The binder covered a largely acidic surface of NrdI, a protein from the Terrabacteria group. Two helical stretches, a loop and a short piece of strand formed this patch, with nonpolar and aromatic side chains lying among the carboxylates.

Target sequence: MIVVFDSLTGQCQRFAEKLGVPCIDILDYEPIDEDIFLVTRSWDFGKVTEETKAFLEHEAAKVIGLAVGGNRNWGTNFGAAGDKIHHEYNIELVLKFEGSGFTKDVELVQTWIESYKGRTNK

Starting nanobody (VHH) sequence: QVQLVESGGGLVQPGRSLRLSCAASGYTLRFFRSAWYRQAPGKQRELVASIRPRGSTDYADSVKGRFTISRDNGKNTVYLQMNSLKPEDTAVYYCNVYGDRYWGQGTQVTVSS

In silico complex, binder last:
Amino acid sequence: MIVVFDSLTGQCQRFAEKLGVPCIDILDYEPIDEDIFLVTRSWDFGKVTEETKAFLEHEAAKVIGLAVGGNRNWGTNFGAAGDKIHHEYNIELVLKFEGSGFTKDVELVQTWIESYKGRTNK
Amino acid sequence: QVQLVESGGGLVQPGRSLRLSCAASGYTLRFFRSAWYRQAPGKQRELVASIRPRGSTDYADSVKGRFTISRDNGKNTVYLQMNSLKPEDTAVYYCNVYGDRYWGQGTQVTVSS
């Protein structure tokens, strides 16, 4: 399993780096035969980034879950890119977070990842 | 569907230049690493040059200072400028994107007196 992150200001990168799983910037990604956990961002009031769209056109089948960074000041648009990805690709949206994520947010995703490994390794 | 179309190969004398082009369709080059490989008869395919989305480049030692990879995002095209060509540069040149997934059909470069 690897984490692929889409980060503009470093916030999603810092979240991904806290997960304790090898991670790579989406713009440095080369295809690999592994499950992917996606850490992406909403932009422009809930849009999916062009980088994440291009990635998913080729890699969606390997993506087992996602977390999305957003801004609560966007109200109903908070993390809406994650909802759009879930709707279009049926990828589980595990978490919406702000900034680089609180400790509890990181722990929630870590727990989800360990649970996923338990289901697929047994 | 992804298509990569190489052009610009040919027969040239040593010391001359060629510019290879790879036009992509069904694939957006600016978000992924693009590369040029070459294969001479009886040899394994080798990396010549690559360019990453943020513009960083890598070159094989044998071509450093002579070859330049570049990308025009507006034309969705990656280029290889080949200067000071030598007989040992003779090969089929392939455009490659997305790891081992997508390859052009190749363009022949022959450098001979």
């Amino acid at each position: 399993m690897i984490v692929v992150f889409d980060s503009l200001t470093g916030q999603c990168q810092r979240f991904a780096e806290k997960l304790g799983v090898p991670c790579i910037d989406i713009l440095d990604y080369e295809p690999i035969d592994e499950d992917i956990f996606l850490v992406t961002r909403s932009w422009d009031f809930g849009k999916v980034t062009e980088e994440t769209k291009a990635f998913l056109e080729h890699e969606a089948a390997k993506v087992i879950g996602l977390a999305v960074g957003g801004n609560r000041n966007w109200g109903t648009n908070f993390g809406a890119a994650g909802d759009k990805i879930h709707h279009e690709y049926n990828i589980e949206l595990v978490l919406k977070f702000e900034g680089s994520g609180f400790t509890k947010d990181v722990e929630l995703v870590q727990t989800w990842i360990e649970s996923y490994k338990g289901r697929t390794n047994k | 569907q992804v298509q990569l179309v190489e052009s610009g190969g040919g027969l040239v004398q040593p010391g001359r230049s060629l510019r290879l082009s790879c036009a992509a369709s069904g694939y957006t080059l600016r978000f992924f690493r693009s590369a040029w490989y070459r294969q001479a008869p009886g040899k394994q395919r080798e990396l010549v040059a690559s360019i990453r989305p943020r513009g960083s480049t890598d070159y094989a030692d044998s071509v450093k200072g002579r070859f330049t990879i570049s990308r025009d995002n507006g034309k969705n095209t990656v280029y290889l400028q080949m200067n000071s060509l030598k007989p040992e540069d003779t090969a089929v040149y392939y455009c490659n994107v997305y790891g081992d997934r997508y390859w052009g059909q190749g363009t022949q470069v022959t450098v001979s007196s």

All structures and effects on binding described here came from computational prediction, and none was measured in a laboratory. Residues are numbered sequentially along each chain, without an antibody numbering scheme.

At the start, the nanobody's first binding loop, CDR1, lay mainly along the target helix bearing Glu50, Ala54 and His58. CDR2 met target Asp25 and Leu27, while CDR3 reached target Glu30, Pro31, His58 and Glu59. Each candidate was made from, and compared with, the best design so far, called the baseline.

## Candidate 1: p.Arg30Asn and p.Tyr98Val

The predicted consequence of p.Arg30Asn in CDR1 with p.Tyr98Val in CDR3 was weakened binding. Binder Tyr98 had rested against target Pro31, His58 and Glu59 and hydrogen-bonded to Glu59, whereas valine reached only His58. Binder Arg30 had grazed target Glu50, and asparagine found no lasting partner. Two salt bridges appeared elsewhere, but the packing of binder Phe31 and Phe32 shifted. Neither edit could be blamed alone, and both were dropped.

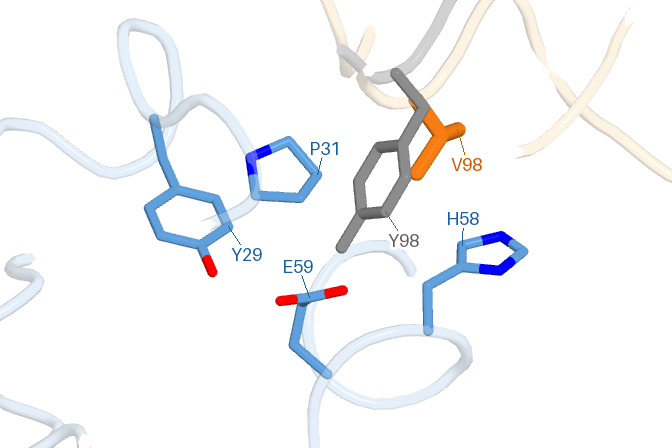
The p.Tyr98Val edit, with the old side chain gray, the new one orange, and target Tyr29, Pro31, His58 and Glu59 blue. Here and below, any dashes link polar atoms that lie close in one sampled model; the discussion ignores those that don't recur across predictions.

## Candidate 2: p.Phe31Leu

The computed change in binding for p.Phe31Leu was a decrease. In CDR1, phenylalanine had spanned target Leu27, Glu50, Glu51 and Ala54. Leucine kept the last three but missed Leu27, suggesting that the smaller side chain covered this patch less well than a broad ring. The baseline stood.

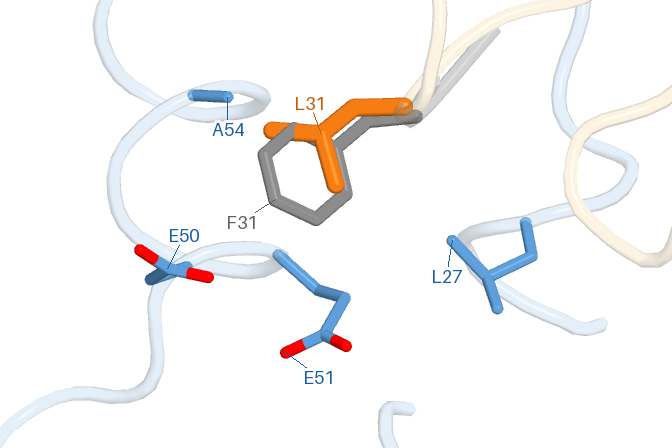
The p.Phe31Leu edit beside target Leu27, Glu50, Glu51 and Ala54.

## Candidate 3: p.Tyr98Asn

When the binder carried p.Tyr98Asn, its predicted affinity fell. The short, polar amide touched only target Pro31, giving up His58 and Glu59 along with the hydrogen bond. Elsewhere, binder Phe32 reached target Phe55, binder Arg33 formed a salt bridge with target Glu30, and binder Arg101 hydrogen-bonded to the backbone of target His58. These gains apparently did not compensate, and tyrosine stayed.

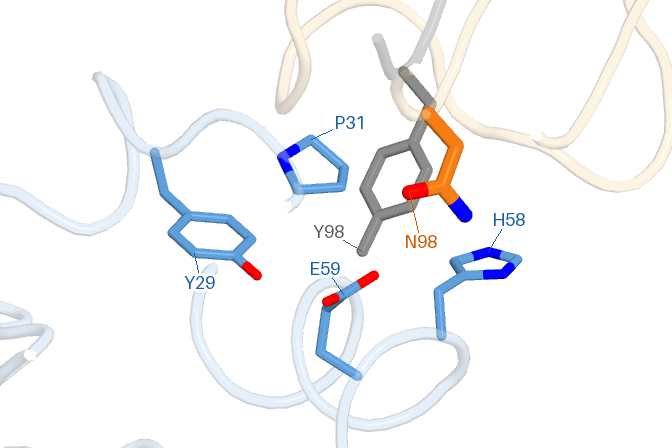
The p.Tyr98Asn edit with target Tyr29, Pro31, His58 and Glu59.

## Candidate 4: p.Tyr98Met

The modelled consequence of p.Tyr98Met was strengthened binding. Methionine lay against target Pro31 and Glu59, without tyrosine's hydrogen bond or its contact with target His58. The same three contacts appeared elsewhere as with asparagine, so they alone could not explain the improvement. A flexible, nonpolar side chain may have been easier to accommodate in this version of the loop. This candidate became the baseline.

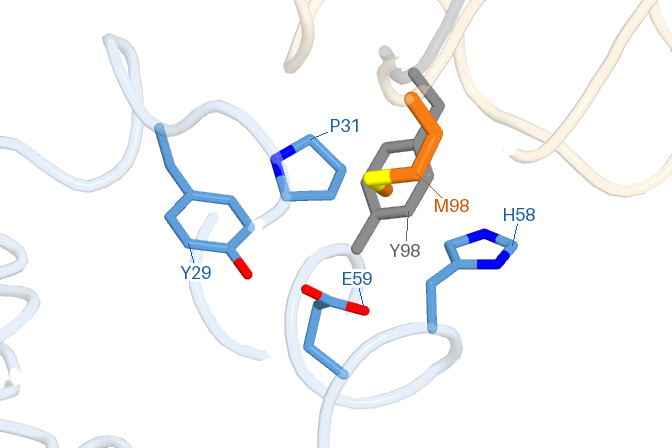
The p.Tyr98Met edit with target Tyr29, Pro31, His58 and Glu59.

## Candidate 5: p.Arg54Gly

For p.Arg54Gly, the predicted change in binding was a large decrease. In CDR2, arginine had formed salt bridges with target Asp25 and Asp28 while leaning on Leu27. Glycine offered neither charge nor a side chain for packing, which probably removed an anchor, although the variant could not be placed reliably on the target. Arginine was retained.

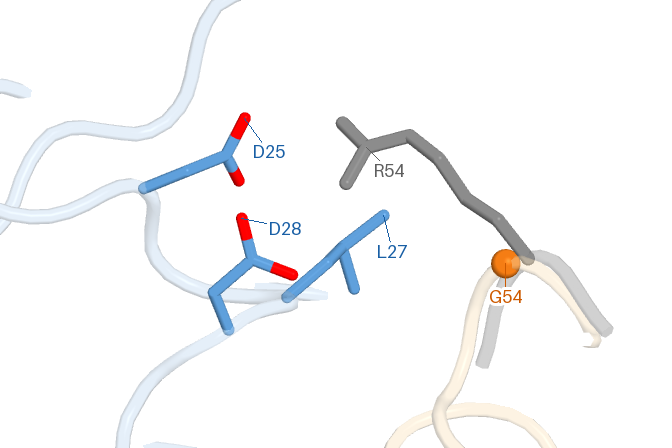
The p.Arg54Gly variant laid onto the baseline's pose, near target Asp25, Leu27 and Asp28.

## Candidate 6: p.Met98Gly

With p.Met98Gly in the binder, its expected affinity held roughly steady. Methionine's contacts with target Pro31 and Glu59 shrank to a glancing touch on Pro31. Binder Arg101 now settled against that proline, while binder Tyr102 lost a hydrogen bond to target His58. Methionine's packing thus seemed dispensable, perhaps because a neighbour could partly replace it. The baseline kept Met98.

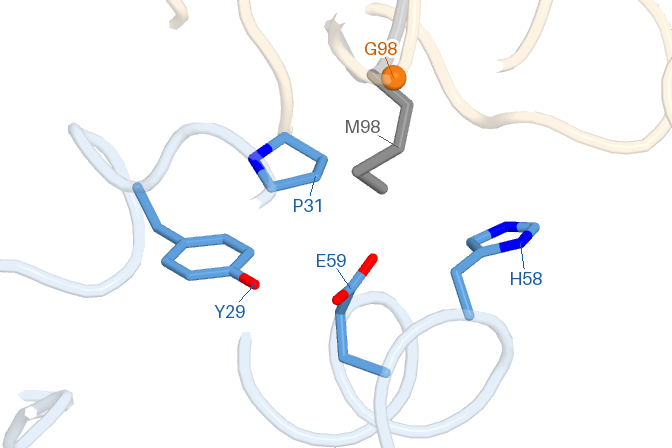
The p.Met98Gly edit with target Tyr29, Pro31, His58 and Glu59.

## Candidate 7: p.Ser56Arg and p.Met98Tyr

Together, p.Ser56Arg and p.Met98Tyr resulted in weaker predicted binding. Position 56 in CDR2 made no persistent target contact with either side chain. Tyrosine recovered its original contacts, and the backbone of binder Gly99 again bonded to target Glu30. However, binder Phe32, Arg54 and Arg101 lost their respective links to target Phe55, Asp28 and the His58 backbone. This was consistent with undoing candidate 4, though an effect of p.Ser56Arg could not be excluded. Neither edit was kept.

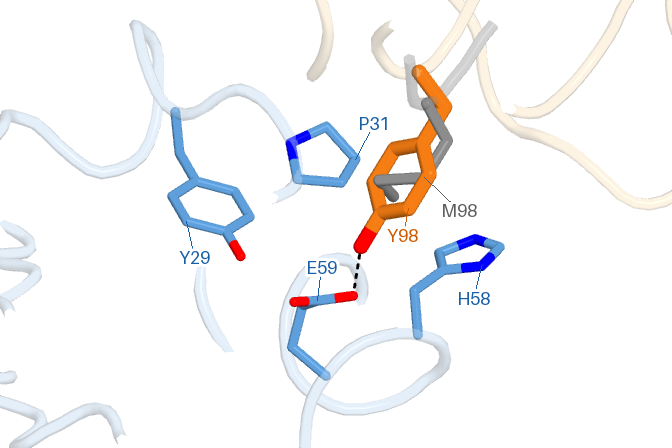
The p.Met98Tyr edit with target Tyr29, Pro31, His58 and Glu59.

## Candidate 8: p.Arg101Tyr

The computed change in binding for p.Arg101Tyr was a steep decrease. This CDR3 arginine had bonded to the backbone of target His58 and paired with Glu59, despite the like charge of target Lys62 nearby. With tyrosine, no dependable binding pose emerged. Arginine's attractions probably outweighed that repulsion, and it stayed in the baseline.

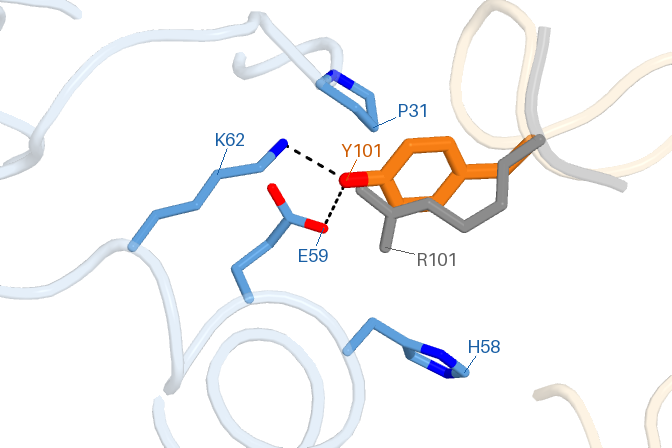
The p.Arg101Tyr edit near target Pro31, His58, Glu59 and Lys62.

## Candidate 9: p.Phe32Ile

When the binder carried p.Phe32Ile, its modelled affinity fell sharply. The CDR1 ring had nestled against target Ala54, Phe55 and His58, whereas isoleucine merely brushed target Tyr29. Binder Arg30 also lost its salt bridge to target Glu50. Both side chains were hydrophobic, so the helix seemed to require the reach and flat shape of the ring. The edit was discarded.

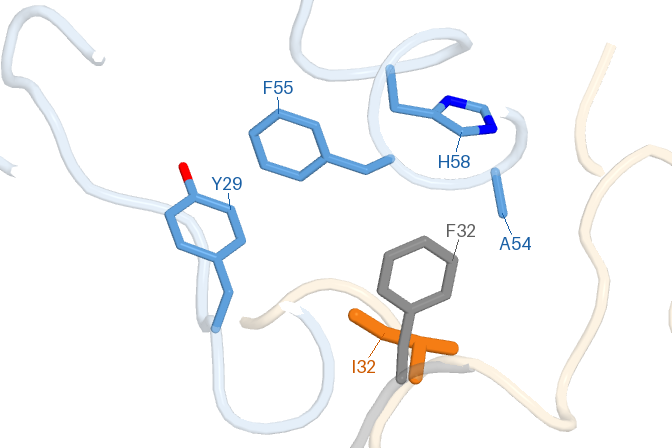
The p.Phe32Ile edit among target Tyr29, Ala54, Phe55 and His58.

## Candidate 10: p.Arg54Lys and p.Met98Asn

The predicted consequence of p.Arg54Lys with p.Met98Asn was greatly weakened binding. Arginine had engaged target Asp25, Leu27 and Asp28, and methionine had met target Pro31 and Glu59. The new complex was too uncertain for its contacts to be read. Disturbing CDR2 and CDR3 together may have compounded the cost, but this candidate could not separate the edits. The baseline was unchanged.

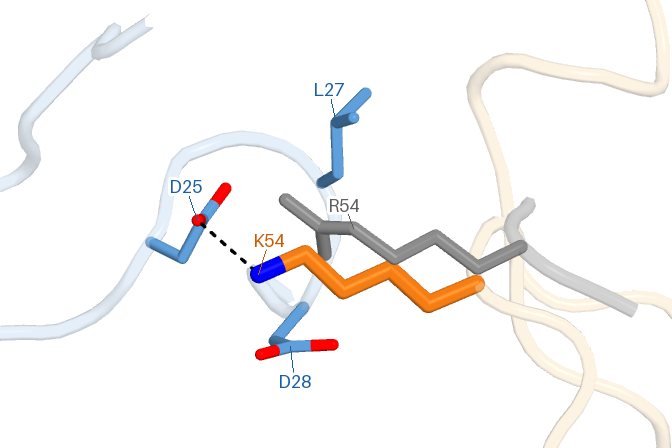
The p.Arg54Lys edit near target Asp25, Leu27 and Asp28.

## Candidate 11: p.Phe31Leu and p.Arg33Pro

For p.Phe31Leu with p.Arg33Pro, the expected change in binding was a large decrease. In this baseline, binder Phe31 had covered target Glu50, Glu51 and Ala54, and binder Arg33 had formed a salt bridge with target Glu30. The variant had no trustworthy placement. Proline removed a charge and may have distorted CDR1, but it was never tried alone, and leucine had already been unfavourable. Both edits were set aside.

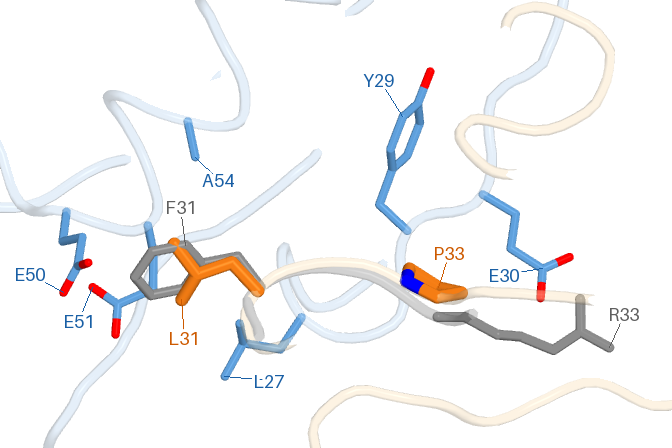
The p.Phe31Leu and p.Arg33Pro edits with target Leu27, Tyr29, Glu30, Glu50, Glu51 and Ala54.

## Candidate 12: p.Arg54Lys

With p.Arg54Lys alone, the binder's predicted affinity fell. Lysine preserved the salt bridges to target Asp25 and Asp28 but lost the contact with Leu27. Charge therefore seemed to be only part of arginine's contribution, with its broader side chain also supplying packing. The decline was milder than in candidate 10, implying that p.Met98Asn had added to that loss. Arginine remained.

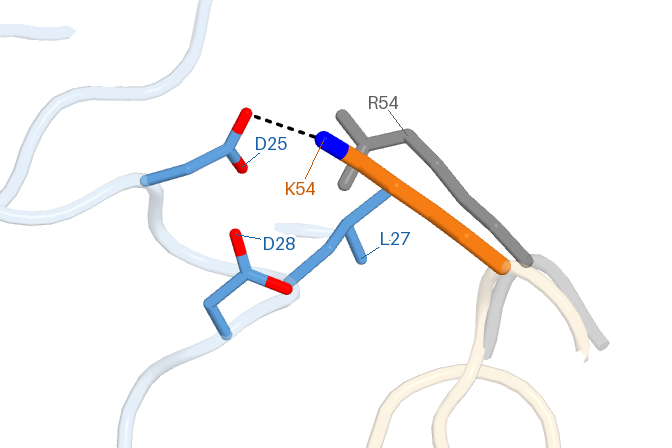
The p.Arg54Lys edit beside target Asp25, Leu27 and Asp28.

## Candidate 13: p.Arg30Lys

The modelled consequence of p.Arg30Lys was essentially preserved binding. The CDR1 arginine had paired with target Glu50, while lysine made no stable contact. That salt bridge apparently contributed little, as often happens when water competes for exposed charges. The edit was not carried forward.

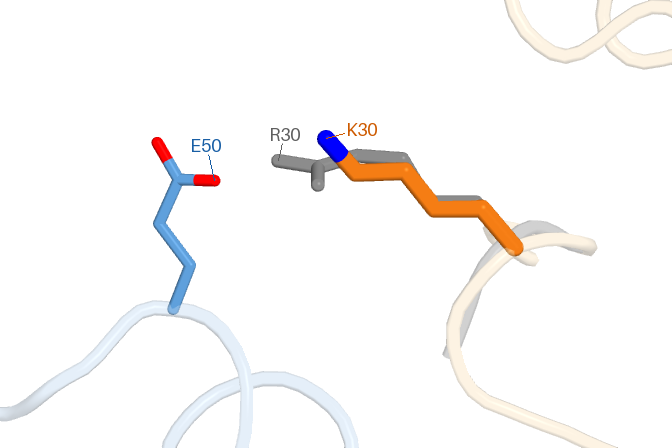
The p.Arg30Lys edit near target Glu50.

## Candidate 14: p.Tyr27Val

The predicted change in binding for p.Tyr27Val was an increase. At this CDR1 position, both tyrosine and the much smaller valine touched target His58, and elsewhere binder Arg52 lost a salt bridge to target Glu30. The contacts did not explain the gain. Val27 joined Met98 in the new baseline.

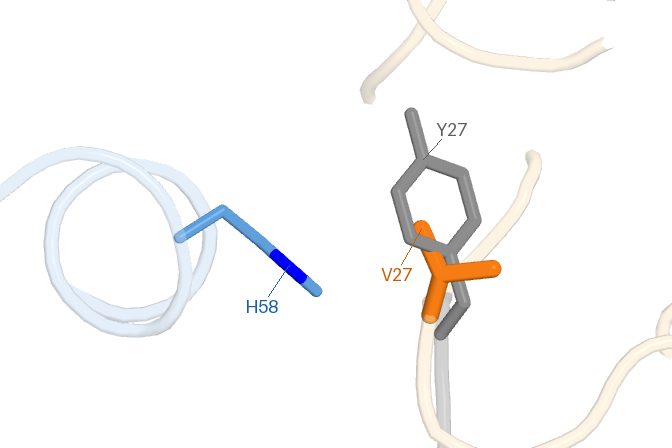
The p.Tyr27Val edit beside target His58.

## Candidate 15: p.Pro53Phe

When the binder carried p.Pro53Phe, its computed affinity dropped steeply. Both residues rested on target Leu27, but with phenylalanine present, binder Arg54 no longer did. The bulky ring may have displaced its neighbour, or CDR2 may have needed proline's rigidity to hold its shape. Proline was kept.

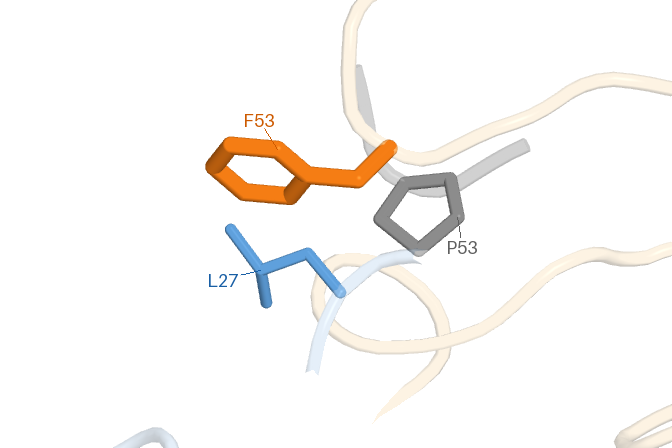
The p.Pro53Phe edit beside target Leu27.

## Candidate 16: p.Met98Tyr and p.Asp100Gly

The predicted consequence of p.Met98Tyr with p.Asp100Gly was strengthened binding. In this baseline, methionine had touched target Pro31, His58 and Glu59. Tyrosine instead lay along target Tyr29, Glu30, Pro31 and Glu59, hydrogen-bonding to the last, while binder Phe32 lost target Phe55. Binder position 100 had no sustained target contact before or after. Glycine may have let CDR3 seat the ring differently, or helped by removing a negative charge near an acidic surface, but it was never tried alone. Both edits were adopted.

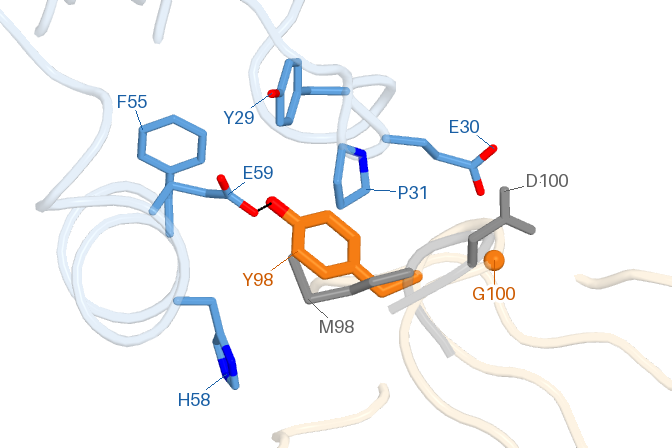
The p.Met98Tyr and p.Asp100Gly edits with target Tyr29, Glu30, Pro31, Phe55, His58 and Glu59.

## What the predictions favoured

Candidate 16 was the best design overall, with a confidently modelled interface and far better predicted binding than the start. Because position 98 had returned to tyrosine, its net edits were just p.Tyr27Val and p.Asp100Gly.

Final sequence: QVQLVESGGGLVQPGRSLRLSCAASGVTLRFFRSAWYRQAPGKQRELVASIRPRGSTDYADSVKGRFTISRDNGKNTVYLQMNSLKPEDTAVYYCNVYGGRYWGQGTQVTVSS

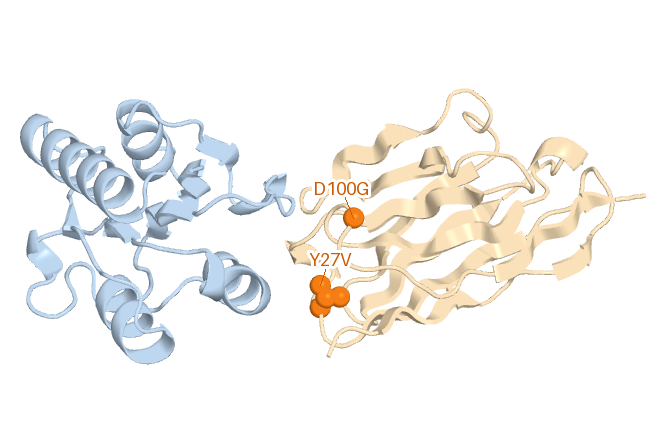
The whole final complex, with the target pale blue, the binder pale orange, and side chains that differ from the start as orange spheres.

The predictions favoured aromatic rings at binder positions 31 and 32, against the target helix around Ala54. They also favoured arginines that did more than pair charges: binder Arg54 joined target Asp25 while packing against Leu27, and binder Arg101 engaged target Glu59 and the His58 backbone. Binder Pro53 shared the contact with target Leu27. Binder Arg33 and Tyr102 met target Glu30 and His58 respectively, though their individual contributions were not isolated.

Other binder positions had more latitude. Valine was preferred to tyrosine at 27, and lysine was tolerated at 30. Position 98 depended on context: methionine or glycine served well alongside Asp100, tyrosine did well with Val27 and Gly100, and asparagine fared poorly. The changes to avoid, by these predictions, were trading the ring at 31 or 32 for an aliphatic side chain, putting a bulky ring at 53, removing the charge at 54 or 101, and treating lysine as equivalent to arginine at 54.